# Mutating a minibinder against ribosomal silencing factor RsfS

The target is RsfS from an unclassified Lentisphaerota bacterium: MDSEAFARRCVEVCEDRKAGDVILFDVRNISVLADFYILCTANSEPHLRAVQDHLHQELAKTGVRPRGREGVAASRWVIVDYGDVLIHVMDPERRDYYRLEELWGQDCILYRSPQDTSSAPVAFGREAARQGSGGGLPRGRKPRAVPEQD

Our starting design is a minibinder of 92 residues: SKEIERLLRQVLRLVRDGRRNPKEEKEKRKEAIEKLRKILKLVKEEYGLDFPMVEEELKNPYVGPYPVQEMALSVQKAVFPNIPIEKIMPPR

Predicted structure:
């Protein structure tokens, strides 16, 4: 299974366990760690553990084991490392603080989970295959030329 | 400052090197964390920026090399928002 097909399978597994706002990034041109990143949200420590366990169980059925794991469910940020694919499972607080989708860039997004009406809009354009509508416009964050200092 | 940029590149290189050689991963992670703490101090002194969530994560005993990379990139984007992360990432 090529790494994109594997990454899309990982997305399915995360969604099967109700991980929130799942995003698949193609980072082959900007990352030295992996070909694909997956970002998703787990609402609690038990939920985060359930997502981790589901990934392990389902992918093991095809003979795939992770290279490693960073963090535990109690740390509220776990990375599951499948070599070419890194899966970030974060609680909502860390998800909102780091905004990794803004760090890695909208142009890298291949897929974003549908969200309910109380959530942020569907990701701007699935770049590779399905350019959604979407402004392609930066969010409202503005660059700062000089930080405040005392 | 040029020193903060240099240290950020070193953190990312340490993360990459640890991934390339698992036997060295723990040592490289420890060095990257030390450099990231220095970066946070310098950024506070030169730019007046604080990163309390990053500081809290660095106290977490479960911090690994991948959270260190993402923390460093978050700091870089806040301090140097006009430099794309592609320009600071080391080659594979």
């Amino acid at each position: 299974m090529d790494s994109e097909a594997f990454a899309r399978r990982c997305v399915e597994v995360c969604e099967d366990r109700k991980a929130g706002d799942v995003i698949l990034f193609d980072v082959r041109n900007i990352s030295v760690l992996a070909d694909f990143y997956i970002l998703c949200t787990a609402n609690s420590e038990p939920h985060l553990r359930a997502v981790q366990d589901h990934l392990h169980q389902e992918l093991a059925k095809t003979g795939v084991r992770p290279r490693g794991r960073e963090g535990v469910a109690a740390s509220r940020w776990v990375i599951v490392d499948y070599g070419d694919v890194l899966i970030h499972v974060m609680d909502p607080e860390r998800r909102d603080y780091y905004r990794l989708e803004e760090l890695w860039g909208q142009d890298c997004i291949l897929y974003r989970s549908p969200q309910d009406t109380s959530s942020a809009p569907v990701a701007f354009g699935r770049e590779a295959a399905r350019q959604g509508s979407g402004g392609g416009l930066p969010r409202g964050r503005k660059p700062r030329a000089v930080p405040e200092q005392d | 400052s040029k020193e903060i940029e240099r240290l950020l590149r070193q953190v990312l290189r340490l993360v990459r090197d640890g991934r390339r050689n698992p036997k060295e991963e723990k040592e490289k992670r420890k060095e990257a964390i030390e450099k990231l703490r220095k970066i946070l101090k310098l950024v506070k002194e030169e730019y007046g920026l604080d990163f309390p969530m990053v500081e809290e994560e660095l106290k977490n005993p479960y911090v690994g090399p991948y959270p260190v990379q993402e923390m460093a990139l978050s700091v870089q984007k806040a301090v140097f928002p006009n430099i794309p992360i592609e320009k600071i990432m080391p080659p594979r």

Let's walk across the site. At one end, a target loop presents the hydrophobic Ile30, Val32 and Leu33 to the binder's first helix and tail. There, binder Arg19 and Arg92 form salt bridges with target Asp81 and Asp35, respectively. In the middle, the binder's fourth helix covers target Trp77, Leu100 and Leu103. Beyond that, its third helix meets target Arg94, Tyr97 and Tyr98.

Every structure and binding effect here is computed, and none is measured. Each variant is made from, and compared with, the best design so far.

## Arg19Lys and Glu46Asn

Together, Arg19Lys and Glu46Asn give a poorer predicted binder than the start. Lysine keeps the salt bridge to target Asp81, but its backbone hydrogen bond to target Arg67 goes. In the second helix, position 46 loses a marginal contact with target Gln149. We can't separate the two effects.

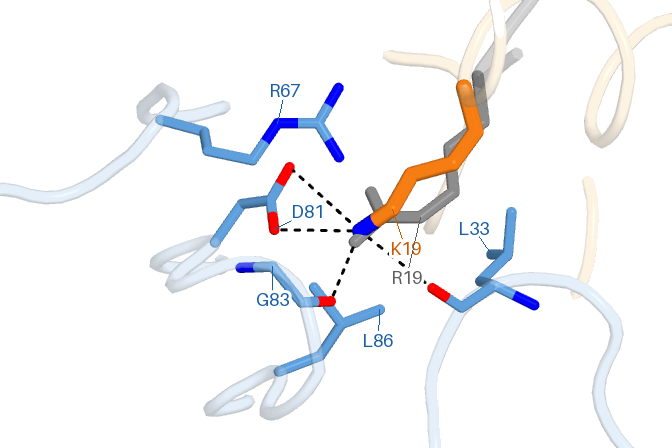
Arg19Lys, with the old side chain in gray, the new one in orange, and target residues including Leu33, Arg67 and Asp81 in blue. Dashes in these pictures mark polar contacts in a single prediction; some don't hold up in repeat predictions, and the text doesn't count them.

## Ile85Phe

The tail mutation Ile85Phe is predicted to be harmful. Isoleucine rests against target Ile30 and Trp104, whereas phenylalanine meets Leu103 instead. The binder moves, and its Glu86 also loses target Ile30. Perhaps the ring is too bulky for the original spot.

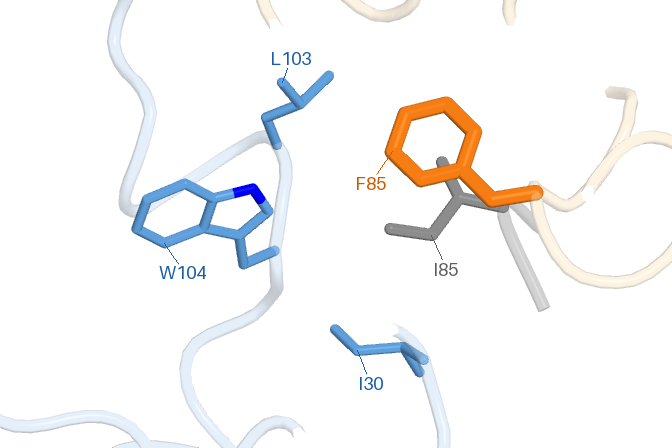
Ile85Phe with target Ile30, Leu103 and Trp104.

## Arg19Lys and Pro91Lys

Pairing Arg19Lys with Pro91Lys scores level with the start, which we keep. Lys19 still reaches target Leu33 and Asp81, though its hydrogen bond to the Leu33 backbone is gone. Position 91 only grazes target Val32, whichever residue it holds.

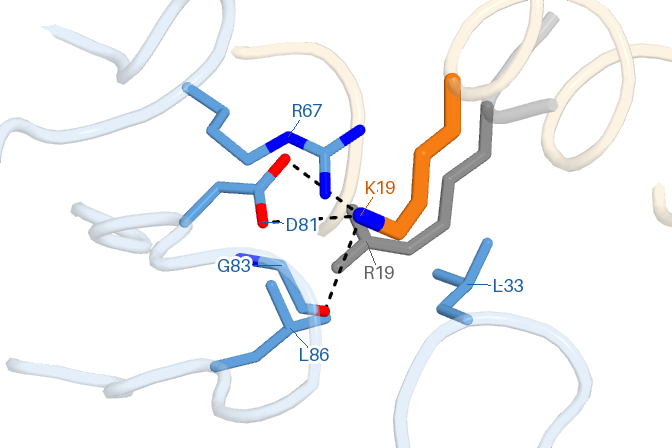
Arg19Lys near target Leu33, Asp81 and Gly83.

## Leu49Ile and Glu57Asp

With Leu49Ile and Glu57Asp, we get a far better predicted binder. Asp57, in the third helix, is one carbon shorter than glutamate. It retains the salt bridge to target Arg94 and adds a hydrogen bond to Tyr98. In the preceding binder loop, Ile49 meets target Pro138, where leucine had no lasting contact.

The binder also resettles, bringing its Phe51 against target Pro138 and its Met89 against target Ser31 and Val32. The shorter acid may suit this closer fit, but either mutation could be responsible. Both are carried forward.

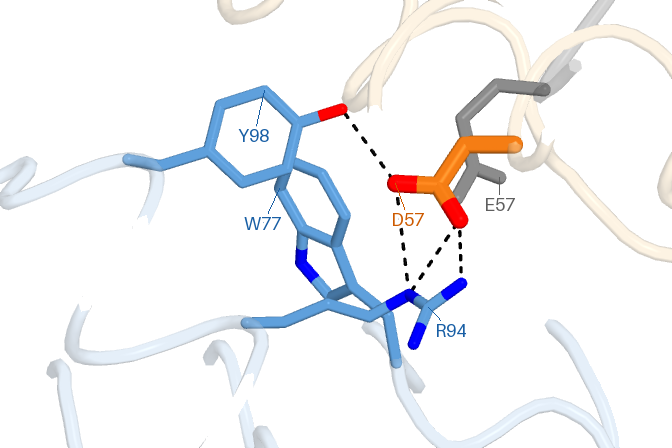
Glu57Asp with target Trp77, Arg94 and Tyr98.

## Glu25Val

Glu25Val is predicted to be harmless, but brings no gain and isn't kept. Neither side chain at this second-helix position holds on to the target, which probably explains why removing the charge matters little.

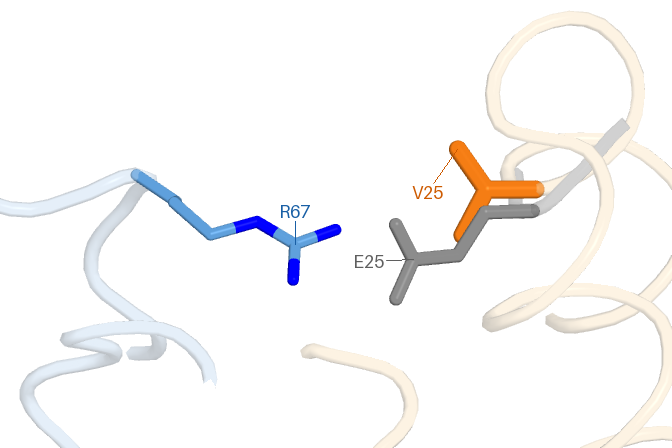
Glu25Val with target Arg67.

## Val15Phe and Arg19Phe

The variant with Val15Phe and Arg19Phe scores about the same as the best design so far and is set aside. Both rings lie against target Leu33, but Phe19 cannot reproduce arginine's salt bridge or side-chain hydrogen bonds. It does remove a positive charge from beside target Arg67, while binder Glu25 gains a salt bridge to target Arg69. These changes may offset one another.

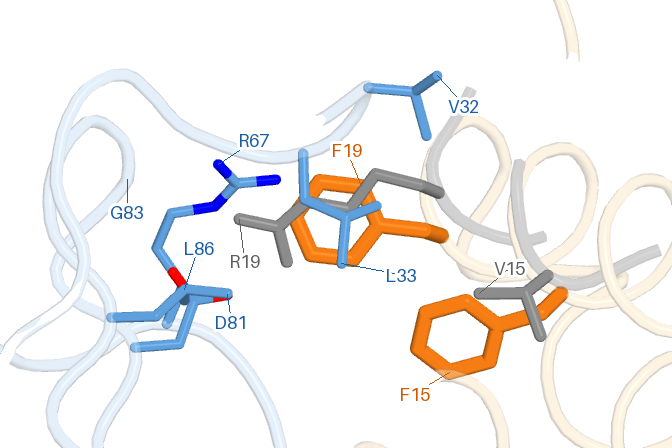
Val15Phe and Arg19Phe with target Val32, Leu33, Arg67 and Asp81.

## Arg19Lys

On its own, Arg19Lys is disfavored by the calculation. Lysine preserves the salt bridge to target Asp81 and the hydrogen bonds to the backbone of Leu33 and Gly83. The contacts offer no explanation for the drop.

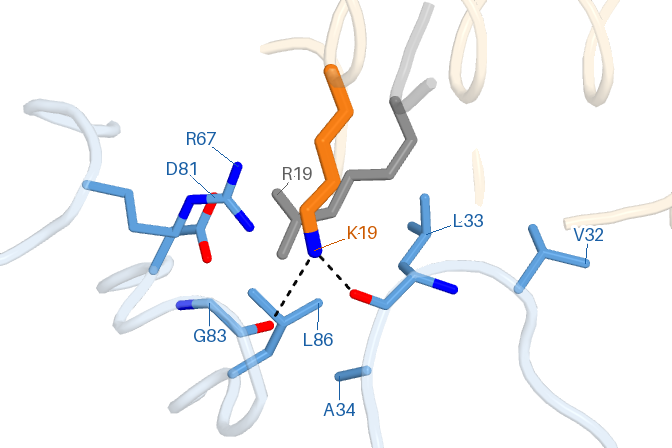
Arg19Lys among target Leu33, Arg67, Asp81 and Gly83.

## Pro22Lys and Glu70Ile

Combining Pro22Lys with Glu70Ile leaves the prediction about where it was, so neither stays. Position 22 remains at the fringe of target Arg67. In the fourth helix, Ile70 keeps target Trp77 and Leu100 but exchanges His88 and Trp104 for Tyr98. Elsewhere, binder Met89 picks up target Trp104, while binder Ile49 and Phe51 let go of target Pro138.

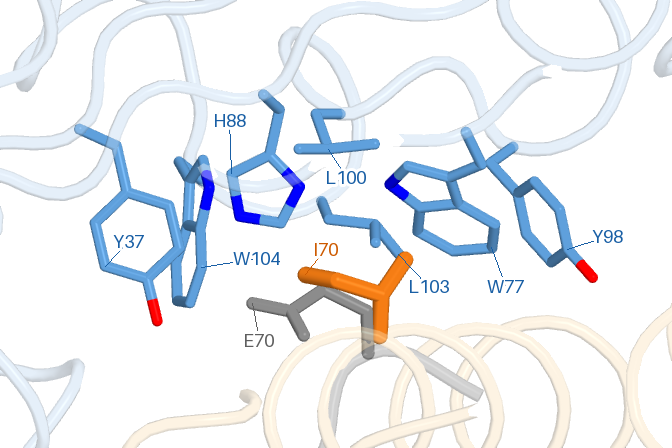
Glu70Ile with target Trp77, His88, Tyr98 and Leu100.

## Val54Phe

Val54Phe scores far below the best design so far. Valine, in the third helix, sits against target Tyr98, and phenylalanine reaches Tyr97 as well. But binder Met53 loses target Tyr98, and binder Ile49 and Phe51 lose target Pro138. The rigid ring plausibly gains its extra contact by crowding its neighbors.

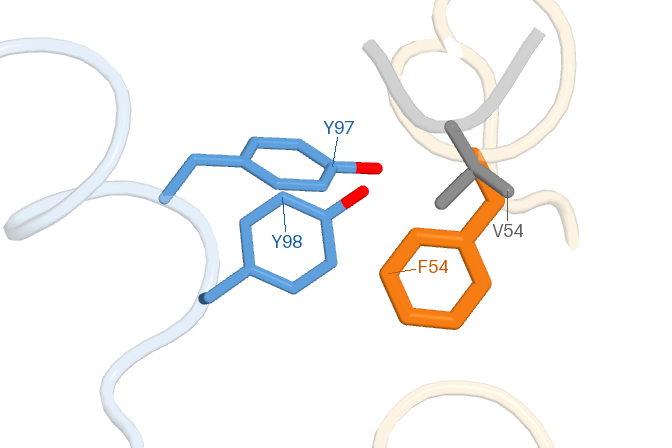
Val54Phe with target Tyr97 and Tyr98.

## Met53Trp and Lys77Tyr

The calculation disfavors Met53Trp with Lys77Tyr. Flexible Met53 lies along target Glu93, Arg94, Tyr97 and Tyr98, and tryptophan misses the last of these. In the fourth helix, Tyr77 stays against target Leu103 but lacks lysine's hydrogen bond to the backbone of target Glu102. Either loss could contribute.

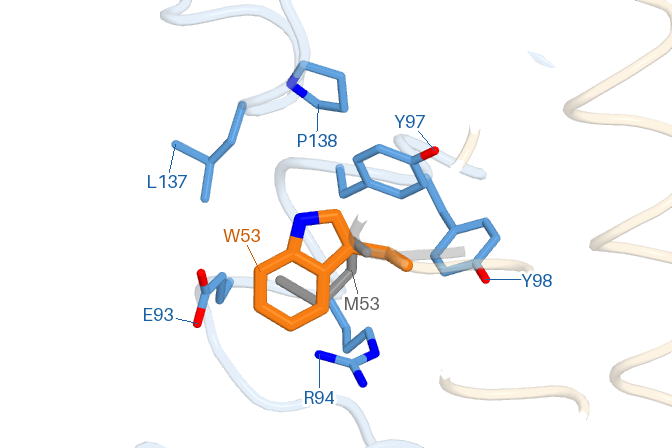
Met53Trp with target Glu93, Arg94, Tyr97 and Tyr98.

## Val54Leu

Val54Leu comes out neutral in the calculation and isn't adopted. Leucine still touches target Tyr98. Binder Met53 and Met71 lose that ring, while binder Tyr62 and Gly64 gain backbone hydrogen bonds to the target. Compare this with phenylalanine: here the contacts with target Pro138 survive, suggesting that position 54 can accommodate modest aliphatic growth.

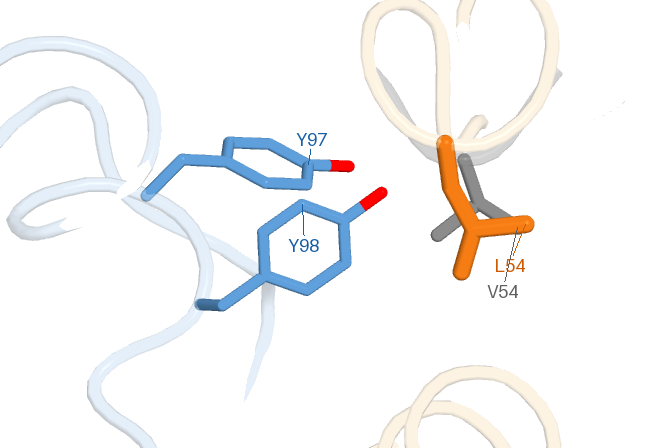
Val54Leu with target Tyr97 and Tyr98.

## Glu70Ile

Taken alone, Glu70Ile scores on a par with the best design so far, and the glutamate stays. Isoleucine again gives up target His88 and Trp104, now gaining Tyr98 and Leu103, and the binder again loses target Pro138. These largely aromatic and aliphatic surroundings apparently don't require a charge.

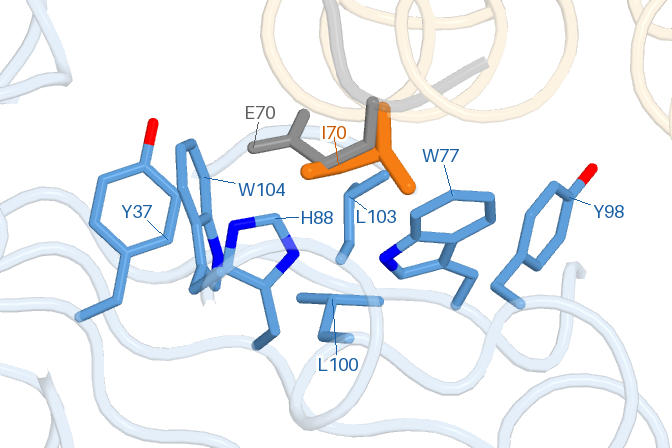
Glu70Ile among target Trp77, Tyr98, Leu100 and Leu103.

## Ser1Gln and Pro90Arg

Ser1Gln plus Pro90Arg makes a far poorer predicted binder. Position 1 has no stable target contact either way. In the tail, Pro90 rests on target Val32, whereas arginine turns to Ile30, and binder Met89 loses target Val32 too. Proline's rigidity may hold the tail in place, although this pair doesn't isolate it.

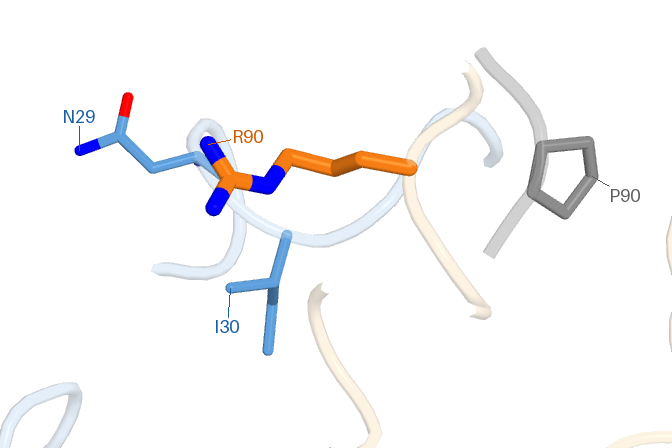
Pro90Arg near target Asn29 and Ile30, with the old binder superimposed on the new pose.

## Gln69His

Gln69His is favored by the calculation and joins the best design so far. Both residues, in the fourth helix, lean on target Leu33, but histidine drops glutamine's hydrogen bond to target Tyr37. Notice that no new contact appears. A flat ring might fit the leucine better, but the contacts don't establish that.

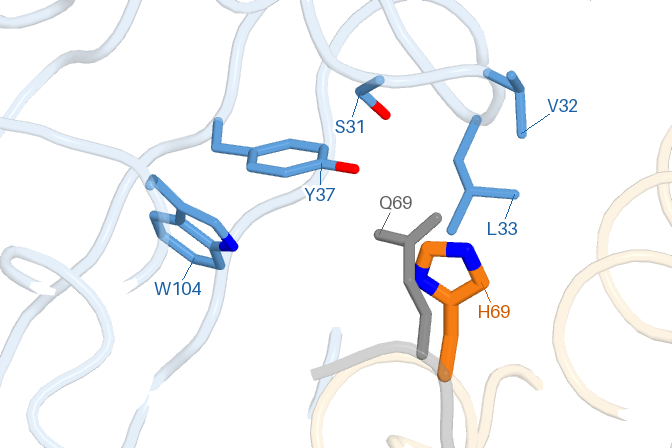
Gln69His with target Leu33, Tyr37 and Trp104.

## Arg19Lys in the His69 design

In this new setting, Arg19Lys is predicted to be harmless, without a gain that would carry it forward. Lysine keeps its links to target Leu33, Asp81 and Gly83, and loses the backbone hydrogen bond to Arg67. The same mutation was disfavored earlier, so its cost may depend on context or reflect variability in the prediction.

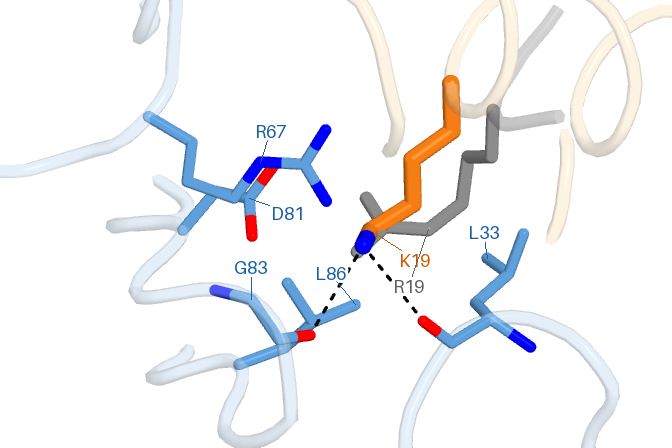
Arg19Lys beside target Leu33, Arg67 and Asp81.

## Arg19Gln and Met53Phe

Arg19Gln with Met53Phe is strongly disfavored by the calculation. Neutral Gln19 offers target Asp81 a hydrogen bond in place of a salt bridge. Phe53 only skims target Tyr97 and Tyr98, on the helix where methionine nestled. The binder repositions, and its Glu70 leaves target Trp77 and His88. Since an earlier variant tolerated losing that salt bridge, position 53 is a reasonable suspect, though unproven.

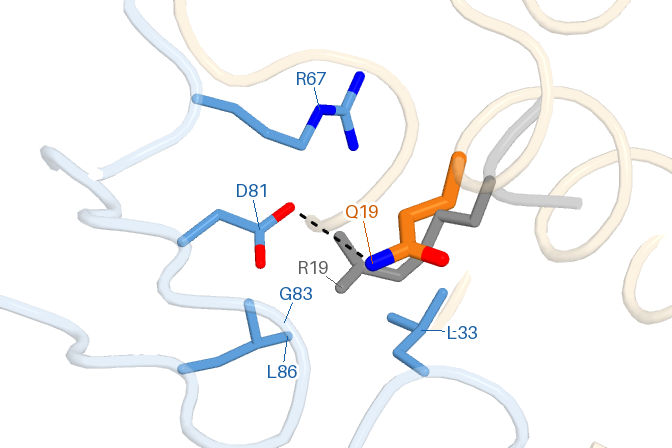
Arg19Gln with target Leu33, Arg67 and Asp81.

## Asp50Asn

The calculation is indifferent to Asp50Asn, and we leave it behind. Acid and amide alike just brush target Pro138, so this loop's charge seems to matter little at position 50.

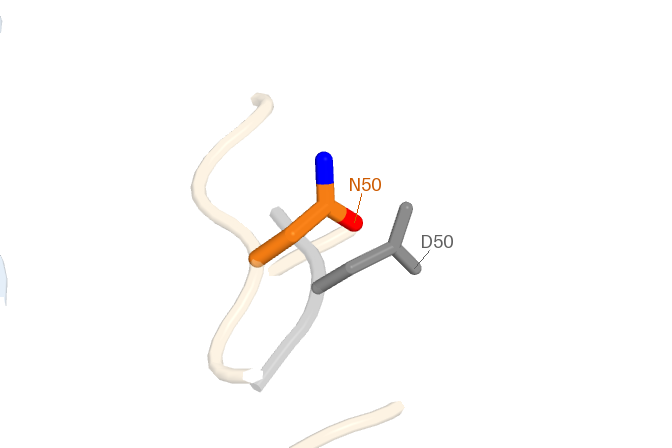
Asp50Asn, with no target residue near enough to draw.

## Pro52Glu and His69Gln

Pro52Glu together with His69Gln is predicted to be very harmful. Gln69 recovers its hydrogen bond to target Tyr37, and the Glu52 backbone bonds to target Tyr97, which proline hardly reached. Yet the binder sits differently: its Met53, Pro67 and Glu70 lose target Glu93, Ile79 and His88, respectively. The variant undoes a favored mutation, and removing proline may also loosen the third helix.

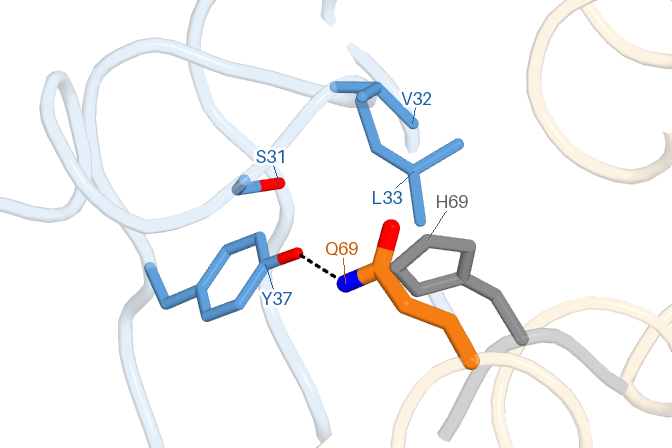
His69Gln with target Val32, Leu33 and Tyr37.

## What RsfS wants from a binder

The overall best design carries Leu49Ile, Glu57Asp and Gln69His: SKEIERLLRQVLRLVRDGRRNPKEEKEKRKEAIEKLRKILKLVKEEYGIDFPMVEEDLKNPYVGPYPVHEMALSVQKAVFPNIPIEKIMPPR

It is a far better predicted binder than the start, and its interface is modelled with confidence.

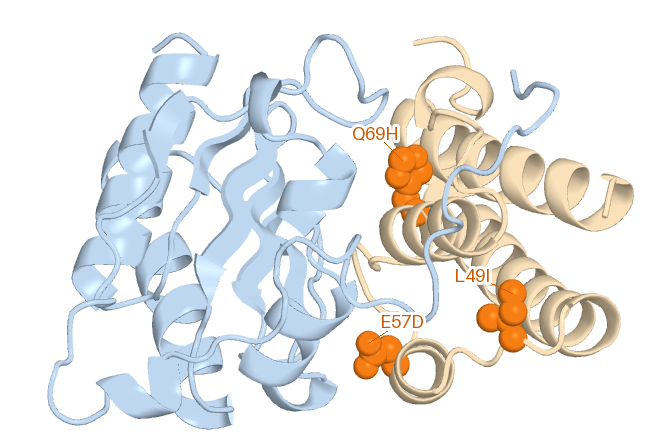
The final complex, with the target in pale blue, the binder in pale orange and the side chains that differ from the start as orange spheres.

So what do the predictions favor? Against target Arg94, Tyr97 and Tyr98, they favor a flexible methionine at binder position 53, a modest aliphatic residue at 54 and a short acid at 57. That acid shares its credit with Ile49, which joins binder Phe51 against target Pro138.

Around target Leu33, they favor histidine at binder position 69. Arginine remains the safest choice at 19, opposite target Asp81, although some variants tolerate its replacement. Along the target's Ile30 to Asp35 loop, they favor the original tail, with Pro90 and the salt-bridging Arg92, and isoleucine over phenylalanine at 85. Binder position 70 accepts either glutamate or isoleucine against target Trp77.

The predictions argue against a large ring at binder position 54, and probably at 53, and suggest caution in replacing Pro52 or Pro90. Above all, an added contact or hydrogen bond doesn't guarantee a better predicted binder, so watch what the rest of the interface gives up.